A protein that binds along an exposed β-strand has two chemical problems to solve: it must satisfy the strand's backbone hydrogen bonds, and its side chains must suit whatever lies alongside. Here the target, a LysR family substrate-binding domain-containing protein from the Bacillus cereus group, presented such a strand next to largely nonpolar helices. The binder was a 71-residue minibinder. All structures and binding effects described here were computed predictions, not measurements.

Target sequence: MKKIDIGILAAPISSSKINVRPVKKVSFKAIIPEKHLLALKQSIYIHDLQNEPFIMATRSAAPFYYDTFMKLFQNVGFAPKITVQANDLQTVSALVANGMGVALLPSLINPLNGLIQRKVEDINTEIEASLAWRKDNKSEILENFWGYILNLIIMVMSL

Starting binder: MEEKLMRLVLEEKPNGYFIASIYYFDEELGKDLYFLFLDYYENGEFTQIKKAKFTNEEDLEKEKEKWLKEI

Predicted structure:
């Protein structure tokens, strides 16, 4: 087998037909309208988001992100003021860019014009990006060239 | 729905060449970006021969066909 087709996913998927291998941990970043007063702060802490309108994906659209997000806020002792829920993470980003609120998104999501992303200094929550490929693909390419594949992924994600 | 970041298709070609196609959704542009790499493997090392970036799959496929004729 001289070809492999690999998906890179933000969350692990369990399937009888798919191999999944975690490859990178990524943190959440605060996504803020670029003209928001929070953009002026040198450092962002989770409590800075406490009173902001919050935009979030529905659980059905992004169950792993949703559950991870809710566990994060359960641990910090307040609930986010969720004012809008969107059907995908792209729409969450667009709503933030239009000034509808703030969000937390995985750092692998590139921001739209009109918003900035900032580290949240006091959260350590991470998600794992995973490789996914079909179990019926018996190609030796992945096993023989694992490091090369990872380097390609990292290079593209850094652009 | 799955929380996809990108797709990578890697093909091993004769004489040590590898073609990698990467499909990445750019939220800033609101559209897919496509990356094509031609690399050469010898003695445990990869050497990058060519790379290109596109905004549609048709242009990637045309350039890929061109590169394949050169190797």
């Amino acid at each position: 087998m001289k070809k492999i087709d690999i998906g890179i996913l933000a969350a692990p998927i369990s399937s009888s037909k798919i191999n999944v291998r975690p490859v990178k941990k990524v943190s959440f970043k605060a996504i803020i309208p670029e003209k928001h007063l929070l953009a002026l702060k040198q450092s962002i802490y989770i409590h800075d988001l406490q009173n902001e309108p919050f935009i979030m994906a529905t659980r059905s659209a992004a169950p792993f992100y949703y559950d991870t997000f809710m566990k994060l806020f359960q641990n910090v002792g307040f609930a986010p003021k969720i004012t809008v829920q969107a059907n995908d993470l792209q729409t969450v980003s667009a709503l933030v860019a239009n000034g509808m609120g703030v969000a937390l998104l995985p750092s692998l999501i590139n921001p739209l014009n009109g918003l900035i992303q900032r580290k949240v200094e006091d959260i350590n929550t991470e998600i794992e990006a995973s490789l996914a490929w079909r179990k019926d693909n018996k190609s030796e390419i992945l096993e023989n060239f694992w490091g090369y594949i990872l380097n390609l992924i990292i290079m593209v994600m850094s652009l | 729905m799955e929380e996809k970041l990108m797709r990578l298709v890697l093909e091993e070609k004769p004489n040590g060449y590898f073609i990698a196609s990467i499909y990445y959704f750019d939220e800033e542009l609101g559209k897919d970006l496509y990356f094509l790499f031609l690399d050469y493997y010898e003695n445990g090392e990869f050497t990058q021969i060519k790379k290109a970036k596109f905004t549609n799959e048709e242009d990637l496929e045309k350039e890929k066909e061109k590169w394949l004729k050169e190797i």

At the start, the binder's first strand ran antiparallel to the target's Lys2 to Ile8. Its other strands covered the target's helical stretch from Ile141 to Val156.

## Variant 1: E2F/L8I/E27Q/D32N

In the starting binder, loop residue Glu2 touched the target's Ile13, and Leu8 in the first strand lay against the target's Ile6 and Leu152. Glu27 and Asp32 had no steady partners. The four replacements were predicted to boost binding, and this variant became the current lead.

Phe2 settled among the target's Ala57, Ala62, Tyr65, Asp88 and Leu89. Binder Ile8 kept its backbone bond to the target's Ile6 and met the target's Ile8 and Ile153. Gln27 reached the target's Leu89, while Asn32 stayed free. Burying an aromatic ring plausibly helped, but no replacement was tested alone.

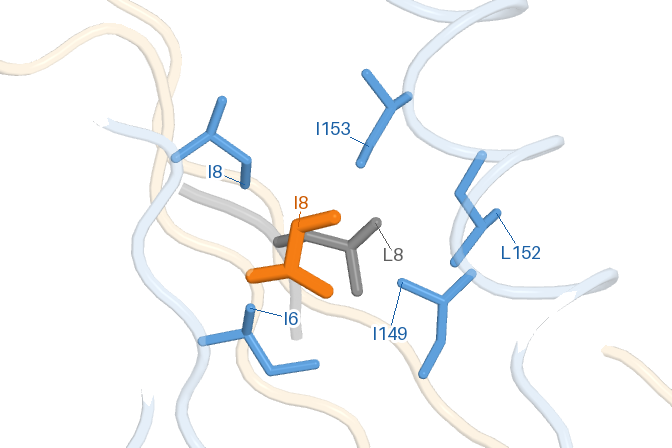
L8I near the target's Ile6, Ile8, Leu152 and Ile153, with the old side chain gray, the new one orange and target residues blue. Dashes in these pictures mark polar contacts in a single prediction; the discussion ignores those that don't recur across predictions.

## Variant 2: I22V

Binder Ile22, in the second strand, rested on the target's Leu152 and Val156. Shortening it left predicted binding essentially unchanged, and the current lead stayed. Val22 touched only Val156, but binder Ile8 picked up Leu152, which may have compensated.

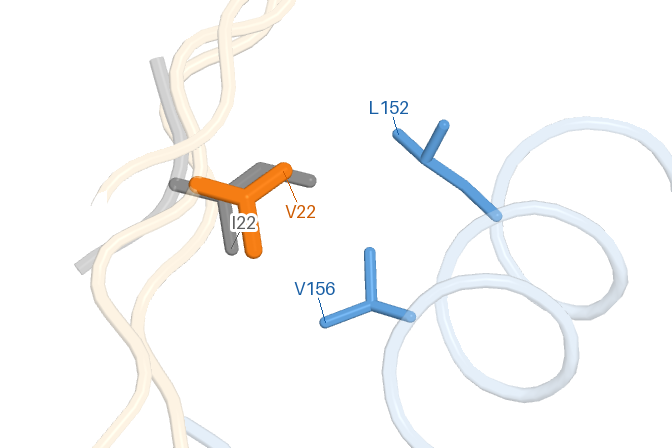
I22V beside the target's Leu152 and Val156.

## Variant 3: L10W/E11Y/F35L/F46L

Binder Leu10 sat among the target's Ile141, Tyr148 and Ile149, and Glu11 lay against the target's Lys3. Farther across the binder's sheet, Phe35 covered the target's Val156 and Leu159, and Phe46 its Phe145 and Tyr148. Together the replacements were predicted to diminish binding sharply.

Trp10 added the target's Ile4 and Tyr11 its Met1, but the new leucines lost Leu159 and Phe145. Thinner coverage of the helix may have outweighed those gains.

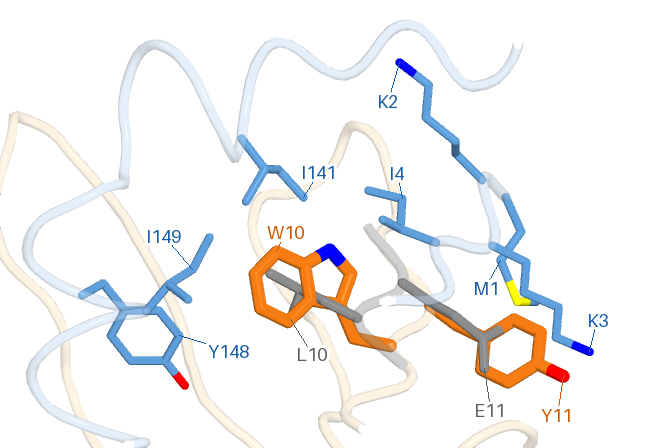
L10W and E11Y with the target's Met1 to Ile4, Ile141, Tyr148 and Ile149.

## Variant 4: M6E/R7K/E12D/F46Y

Binder Met6 nestled among the target's Ile8, Ile153, Val156 and Met157, and Arg7 formed a salt bridge with its Asp5. Glu12 bonded to the backbone of the target's Lys2, and Phe46 covered its Phe145 and Tyr148. Predicted binding fell steeply.

No reliable pose emerged. A carboxylate in Met6's nonpolar site was a likely cause, though the other replacements could have contributed.

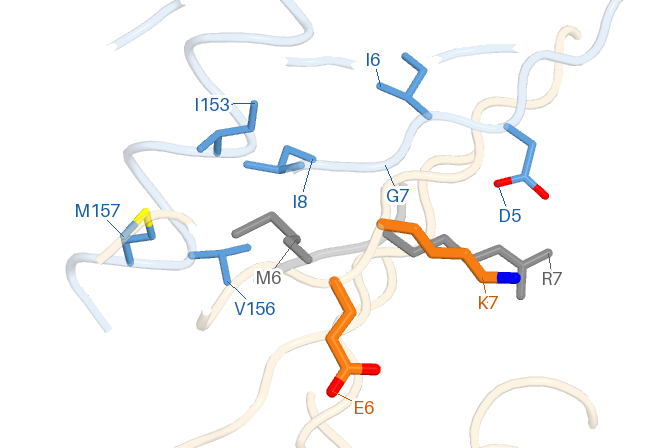
M6E and R7K, laid onto the earlier design's pose, near the target's Asp5 to Ile8, Ile153, Val156 and Met157.

## Variant 5: R7I

This replacement addressed binder Arg7 alone, the salt-bridge partner of the target's Asp5. It was predicted to make little difference to binding and was not kept. Ile7 only grazed the target's Ile6. The ion pair seemed dispensable, perhaps because water competes well for such charges.

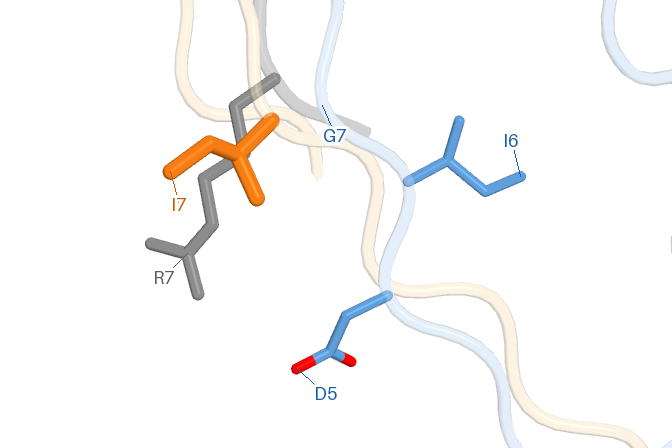
R7I beside the target's Asp5, Ile6 and Gly7.

## Variant 6: F2A/E3Q/L10D/A20S

Binder Phe2 occupied the patch around the target's Tyr65 and Leu89, while Glu3 hydrogen-bonded to the backbone of its Ala10, Phe64 and Tyr65. Leu10 lay against the target's Ile141, Tyr148 and Ile149, and Ala20 brushed its Tyr148 and Leu152. The set was predicted to diminish binding severely.

The complex could not be modelled with confidence. Removing a ring at one end of the strand and introducing charge among nonpolar residues at the other may both have hurt.

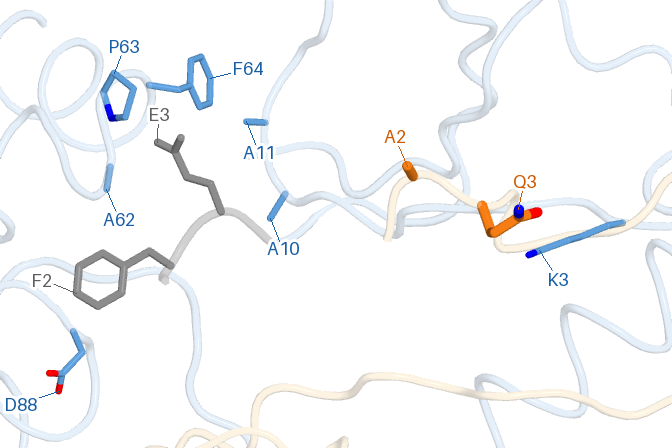
E3Q and F2A, laid onto the earlier design's pose, near the target's Ala10, Ala11, Ala62 to Phe64 and Asp88.

## Variant 7: M6W

Binder Met6 filled the space bounded by the target's Ile8, Ile153, Val156 and Met157. Tryptophan there was predicted to diminish binding. It kept the same partners and backbone bond, so the contacts offered no clear explanation. A rigid indole may have fitted less comfortably than a flexible methionine.

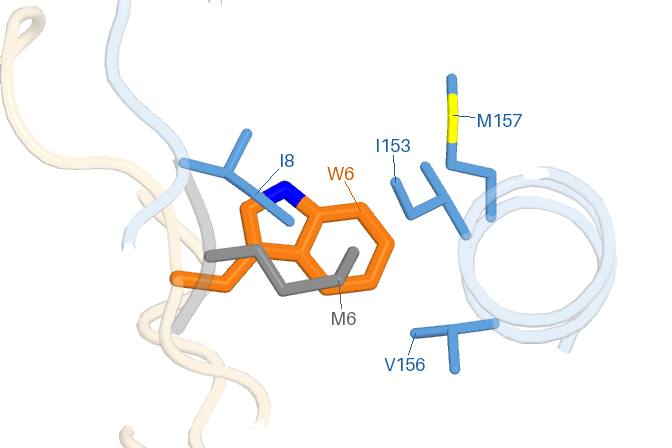
M6W among the target's Ile8, Ile153, Val156 and Met157.

## Variant 8: E12L

Binder Glu12, late in the first strand, held the target's Lys2 through a backbone hydrogen bond. Leucine was predicted to boost binding, and this variant became the current lead.

Leu12 retained the bond and also lay against Lys2. Binder Lys13 gained the target's Met1, and Phe18 its Tyr148. Lysine's long hydrocarbon stem can accommodate a nonpolar neighbor, which probably firmed up this end of the pairing.

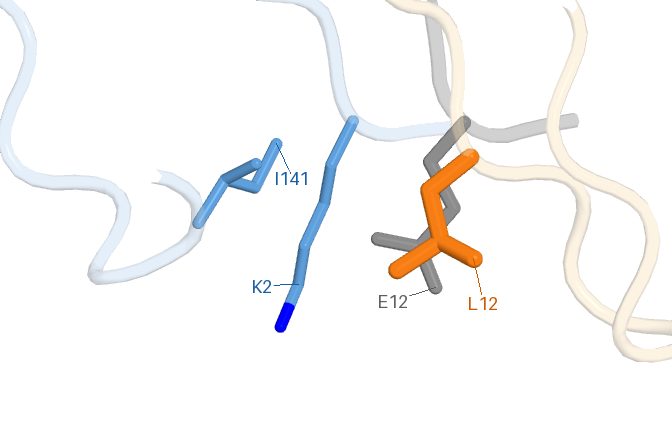
E12L near the target's Lys2 and Ile141.

## Variant 9: K4M/L5E/E11Q/E28M

Binder Lys4 touched the target's Leu9, Leu5 its Ile8 and Ala10, and Glu11 its Lys3. In the current lead, binder loop residue Glu28 lay along the target's Leu108 to Asn110, hydrogen-bonding to the backbone of Ile109 and Asn110. The combination was predicted to diminish binding.

Met4 and Gln11 kept their partners, but Glu5 retained only its backbone bond. Met28 touched the target's Leu108 and Leu112 without hydrogen bonds. Either the lost packing or the lost polar anchoring could have been responsible.

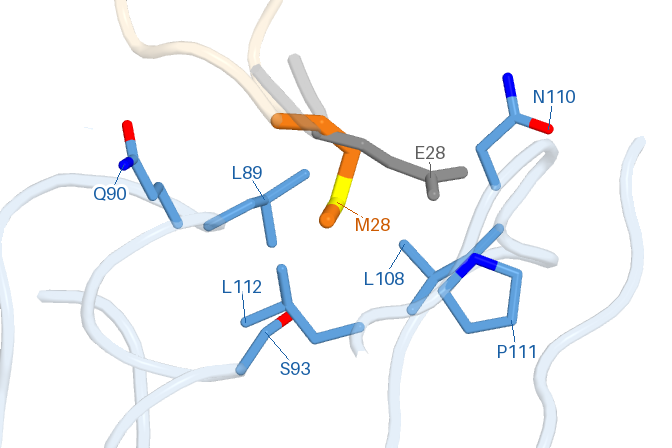
E28M near the target's Leu89, Leu108 and Asn110 to Leu112.

## Variant 10: I8Y/E11Y/L12F/F37R

Binder Ile8 met the target's Ile8 and Ile153, while Glu11 and Leu12 lay on the target's Lys3 and Lys2. Phe37, in the binder's third strand, covered the target's Leu152, Met155 and Val156. A large drop in predicted binding followed.

No dependable pose was found. Tyrosine may have crowded the strand junction, and arginine would have brought charge onto a greasy helix face.

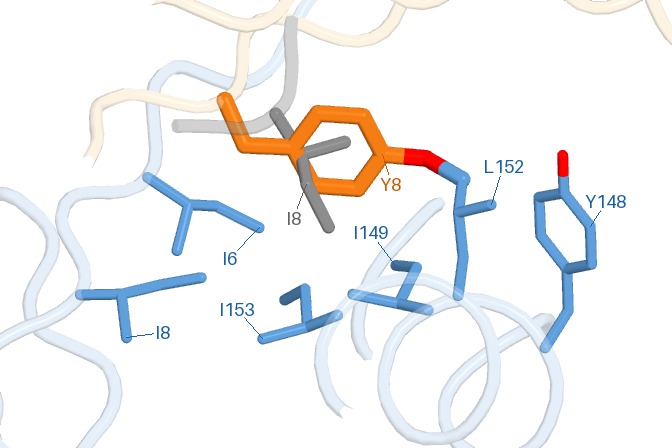
I8Y with the target's Ile6, Ile8, Tyr148, Ile149, Leu152 and Ile153.

## Variant 11: E11H

Binder Glu11 had a single steady partner, the target's Lys3. Histidine in its place was predicted to diminish binding greatly.

His11 made no lasting contact, and the strand slipped register: binder Lys4, Met6 and Ile8 now paired with the target's Ile8, Ile6 and Ile4. Binder Phe2 lost the target's Tyr65. An acid opposite Lys3 may have helped set the alignment, although no salt bridge had been modelled there.

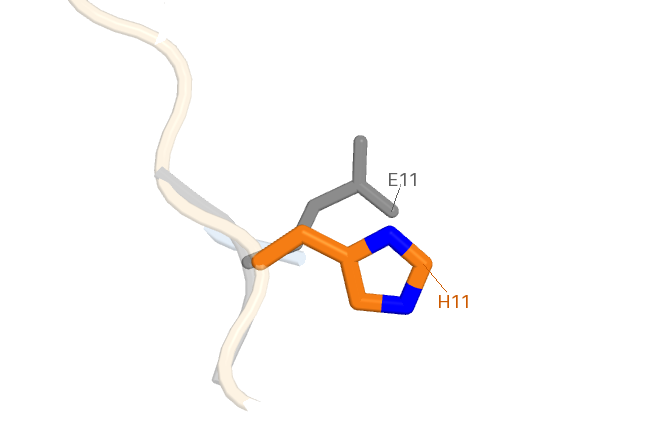
E11H, with the old binder laid onto the new pose and no target residue close enough to draw.

## Variant 12: M6F/R7N/I8V/Q48W

Binder Met6 and Ile8 both touched the target's Ile8 and Ile153, and Arg7 paired with its Asp5. Gln48, in the binder's fourth strand, skimmed the target's Met155. These replacements were predicted to diminish binding substantially.

Phe6 kept methionine's partners, Asn7 hydrogen-bonded to Asp5, and Trp48 spread over the target's Tyr148, Leu152 and Met155. However, Val8 lost its side-chain packing, and binder Leu10 left the target's Tyr148 and Ile149 while gaining Phe145. Extra peripheral contact apparently could not offset a disturbed center.

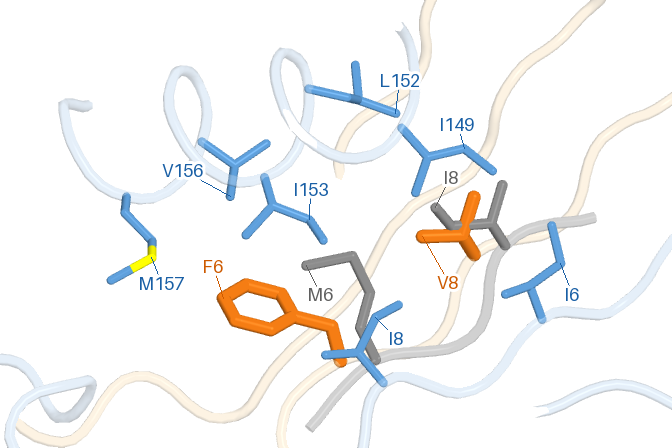
M6F and I8V near the target's Ile6, Ile8, Ile153, Val156 and Met157.

## Variant 13: M6R/I22V/E28D/F37M

Binder Met6, Ile22 and Phe37 all converged on the target's Val156, while Glu28 held the target's loop at Ile109 and Asn110. Predicted binding was much diminished.

The pose moved. Arg6 kept only its backbone bond, Met37 lost Val156, and Asp28 ended up near the like-charged Asp88 of the target. Val22 still touched Val156 and had been neutral alone, so the misplaced charges were likelier causes.

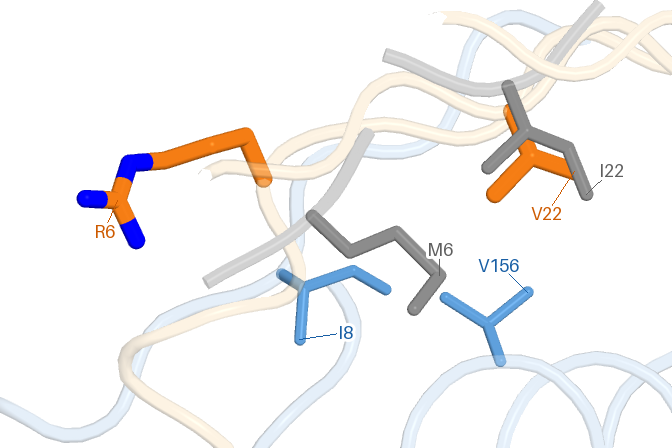
M6R and I22V near the target's Ile8 and Val156, with the old binder laid onto the new pose.

## Variant 14: F46Y

Binder Phe46, in the fourth strand, lay against the target's Phe145 and Tyr148. Adding a hydroxyl was predicted to diminish binding.

Tyr46 kept both partners and hydrogen-bonded to the backbone of the target's Asn144. Elsewhere, binder Glu11 lost the target's Lys3, Arg7 approached that lysine's like charge, and Phe37 lost the target's Val156. The new bond may have come at the cost of the wider fit.

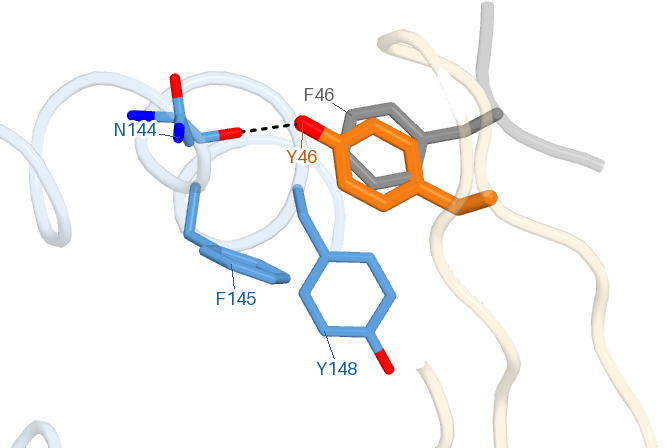
F46Y beside the target's Asn144, Phe145 and Tyr148.

## Variant 15: L5W/M6L/R7K/L29H

Binder Leu5 touched the target's Ile8 and Ala10, Met6 sat in its nonpolar site, and Arg7 paired with the target's Asp5. Binder Leu29 barely reached the target's Gln90. The variant was predicted to diminish binding heavily.

Trp5 added the target's Ala129, Leu6 lost its Ile153, Lys7 touched Asp5 without a salt bridge, and His29 had no steady partner. These modest changes did not explain so large a loss.

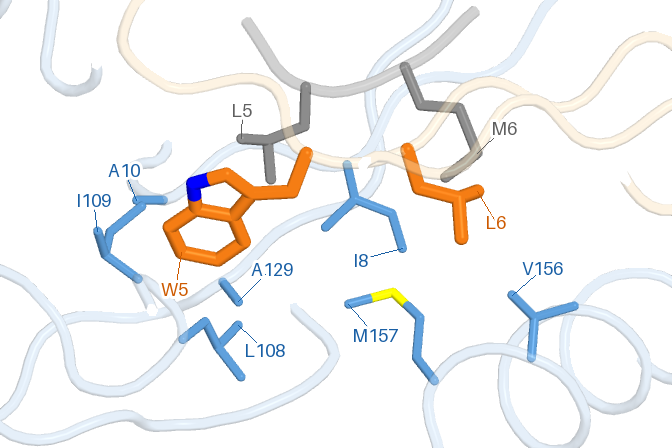
M6L and L5W near the target's Ile8, Ala10, Ala129, Val156 and Met157.

## Variant 16: F2M/E11G/E28I/F46L

In the current lead, binder Phe2 sat among the target's Ala62, Tyr65, Leu89, Leu105 and Pro106. Glu11 touched the target's Lys3, Glu28 its Leu108 to Asn110, and Phe46 its Phe145 and Tyr148. Predicted binding dropped far below that of the current lead.

The binder shifted, leaving Met2 and Gly11 without steady partners. Ile28 touched the target's Leu89 and Leu108 without hydrogen bonds, and Leu46 lost Phe145. Several anchors seemed to have failed together.

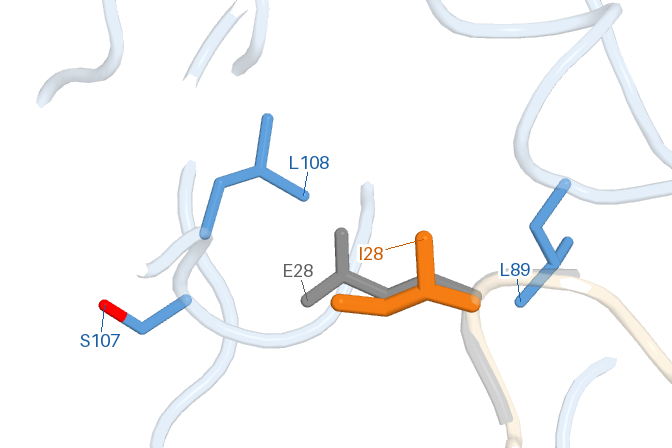
E28I near the target's Leu89, Ser107 and Leu108, with the old binder laid onto the new pose.

## Variant 17: Y24F

Binder Tyr24, in the second strand, touched the target's Val156 and Met157. Removing its hydroxyl left predicted binding about level, so the replacement was not kept. Phe24 retained only Val156, suggesting that the hydroxyl and the Met157 contact mattered little.

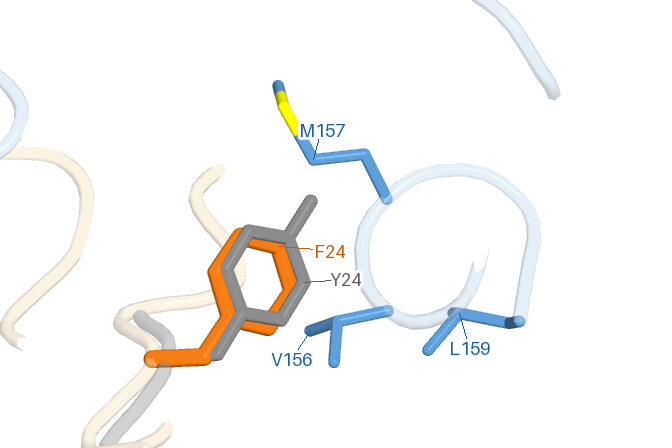
Y24F near the target's Val156, Met157 and Leu159.

## What the predictions favored

The best design overall was variant 8, which carried E2F/L8I/E12L/E27Q/D32N and was predicted, in a confidently modelled complex, to bind better than the start.

Final binder: MFEKLMRIVLELKPNGYFIASIYYFDQELGKNLYFLFLDYYENGEFTQIKKAKFTNEEDLEKEKEKWLKEI

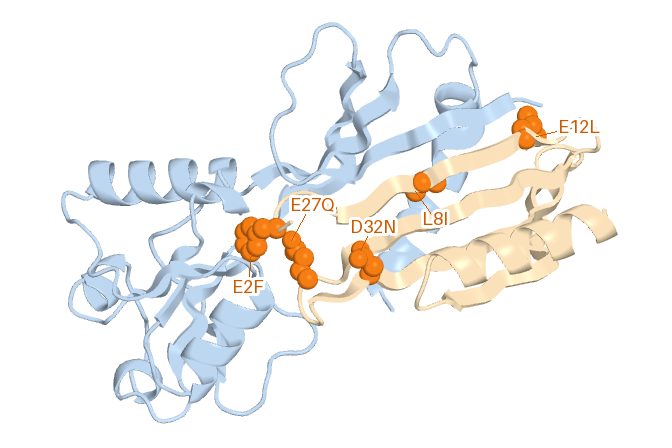
The whole final complex, with the target pale blue, the binder pale orange and side chains that differ from the start as orange spheres.

The predictions favored a binder strand paired in register with the target's Lys2 to Ile8. On it, flexible Met6 and aliphatic Ile8 and Leu10 faced the target's nonpolar helix, Glu11 faced its Lys3, and Leu12 lay on its Lys2. Beyond the strand, binder Phe2 occupied the patch around the target's Tyr65, Glu3 and Glu28 hydrogen-bonded to target backbone, and Phe35, Phe37 and Phe46 covered the target's Phe145 to Leu159. Binder positions 7, 22 and 24 each tolerated a replacement.

Single replacements argued against tryptophan at binder position 6, histidine at 11 and tyrosine at 46. Less directly, combined replacements argued against charges at 6, 10 or 37, against shrinking the phenylalanines, and against giving up Glu28's hydrogen bonds. Overall, the predictions favored well-fitted nonpolar side chains around an undisturbed strand pairing, rather than added bulk.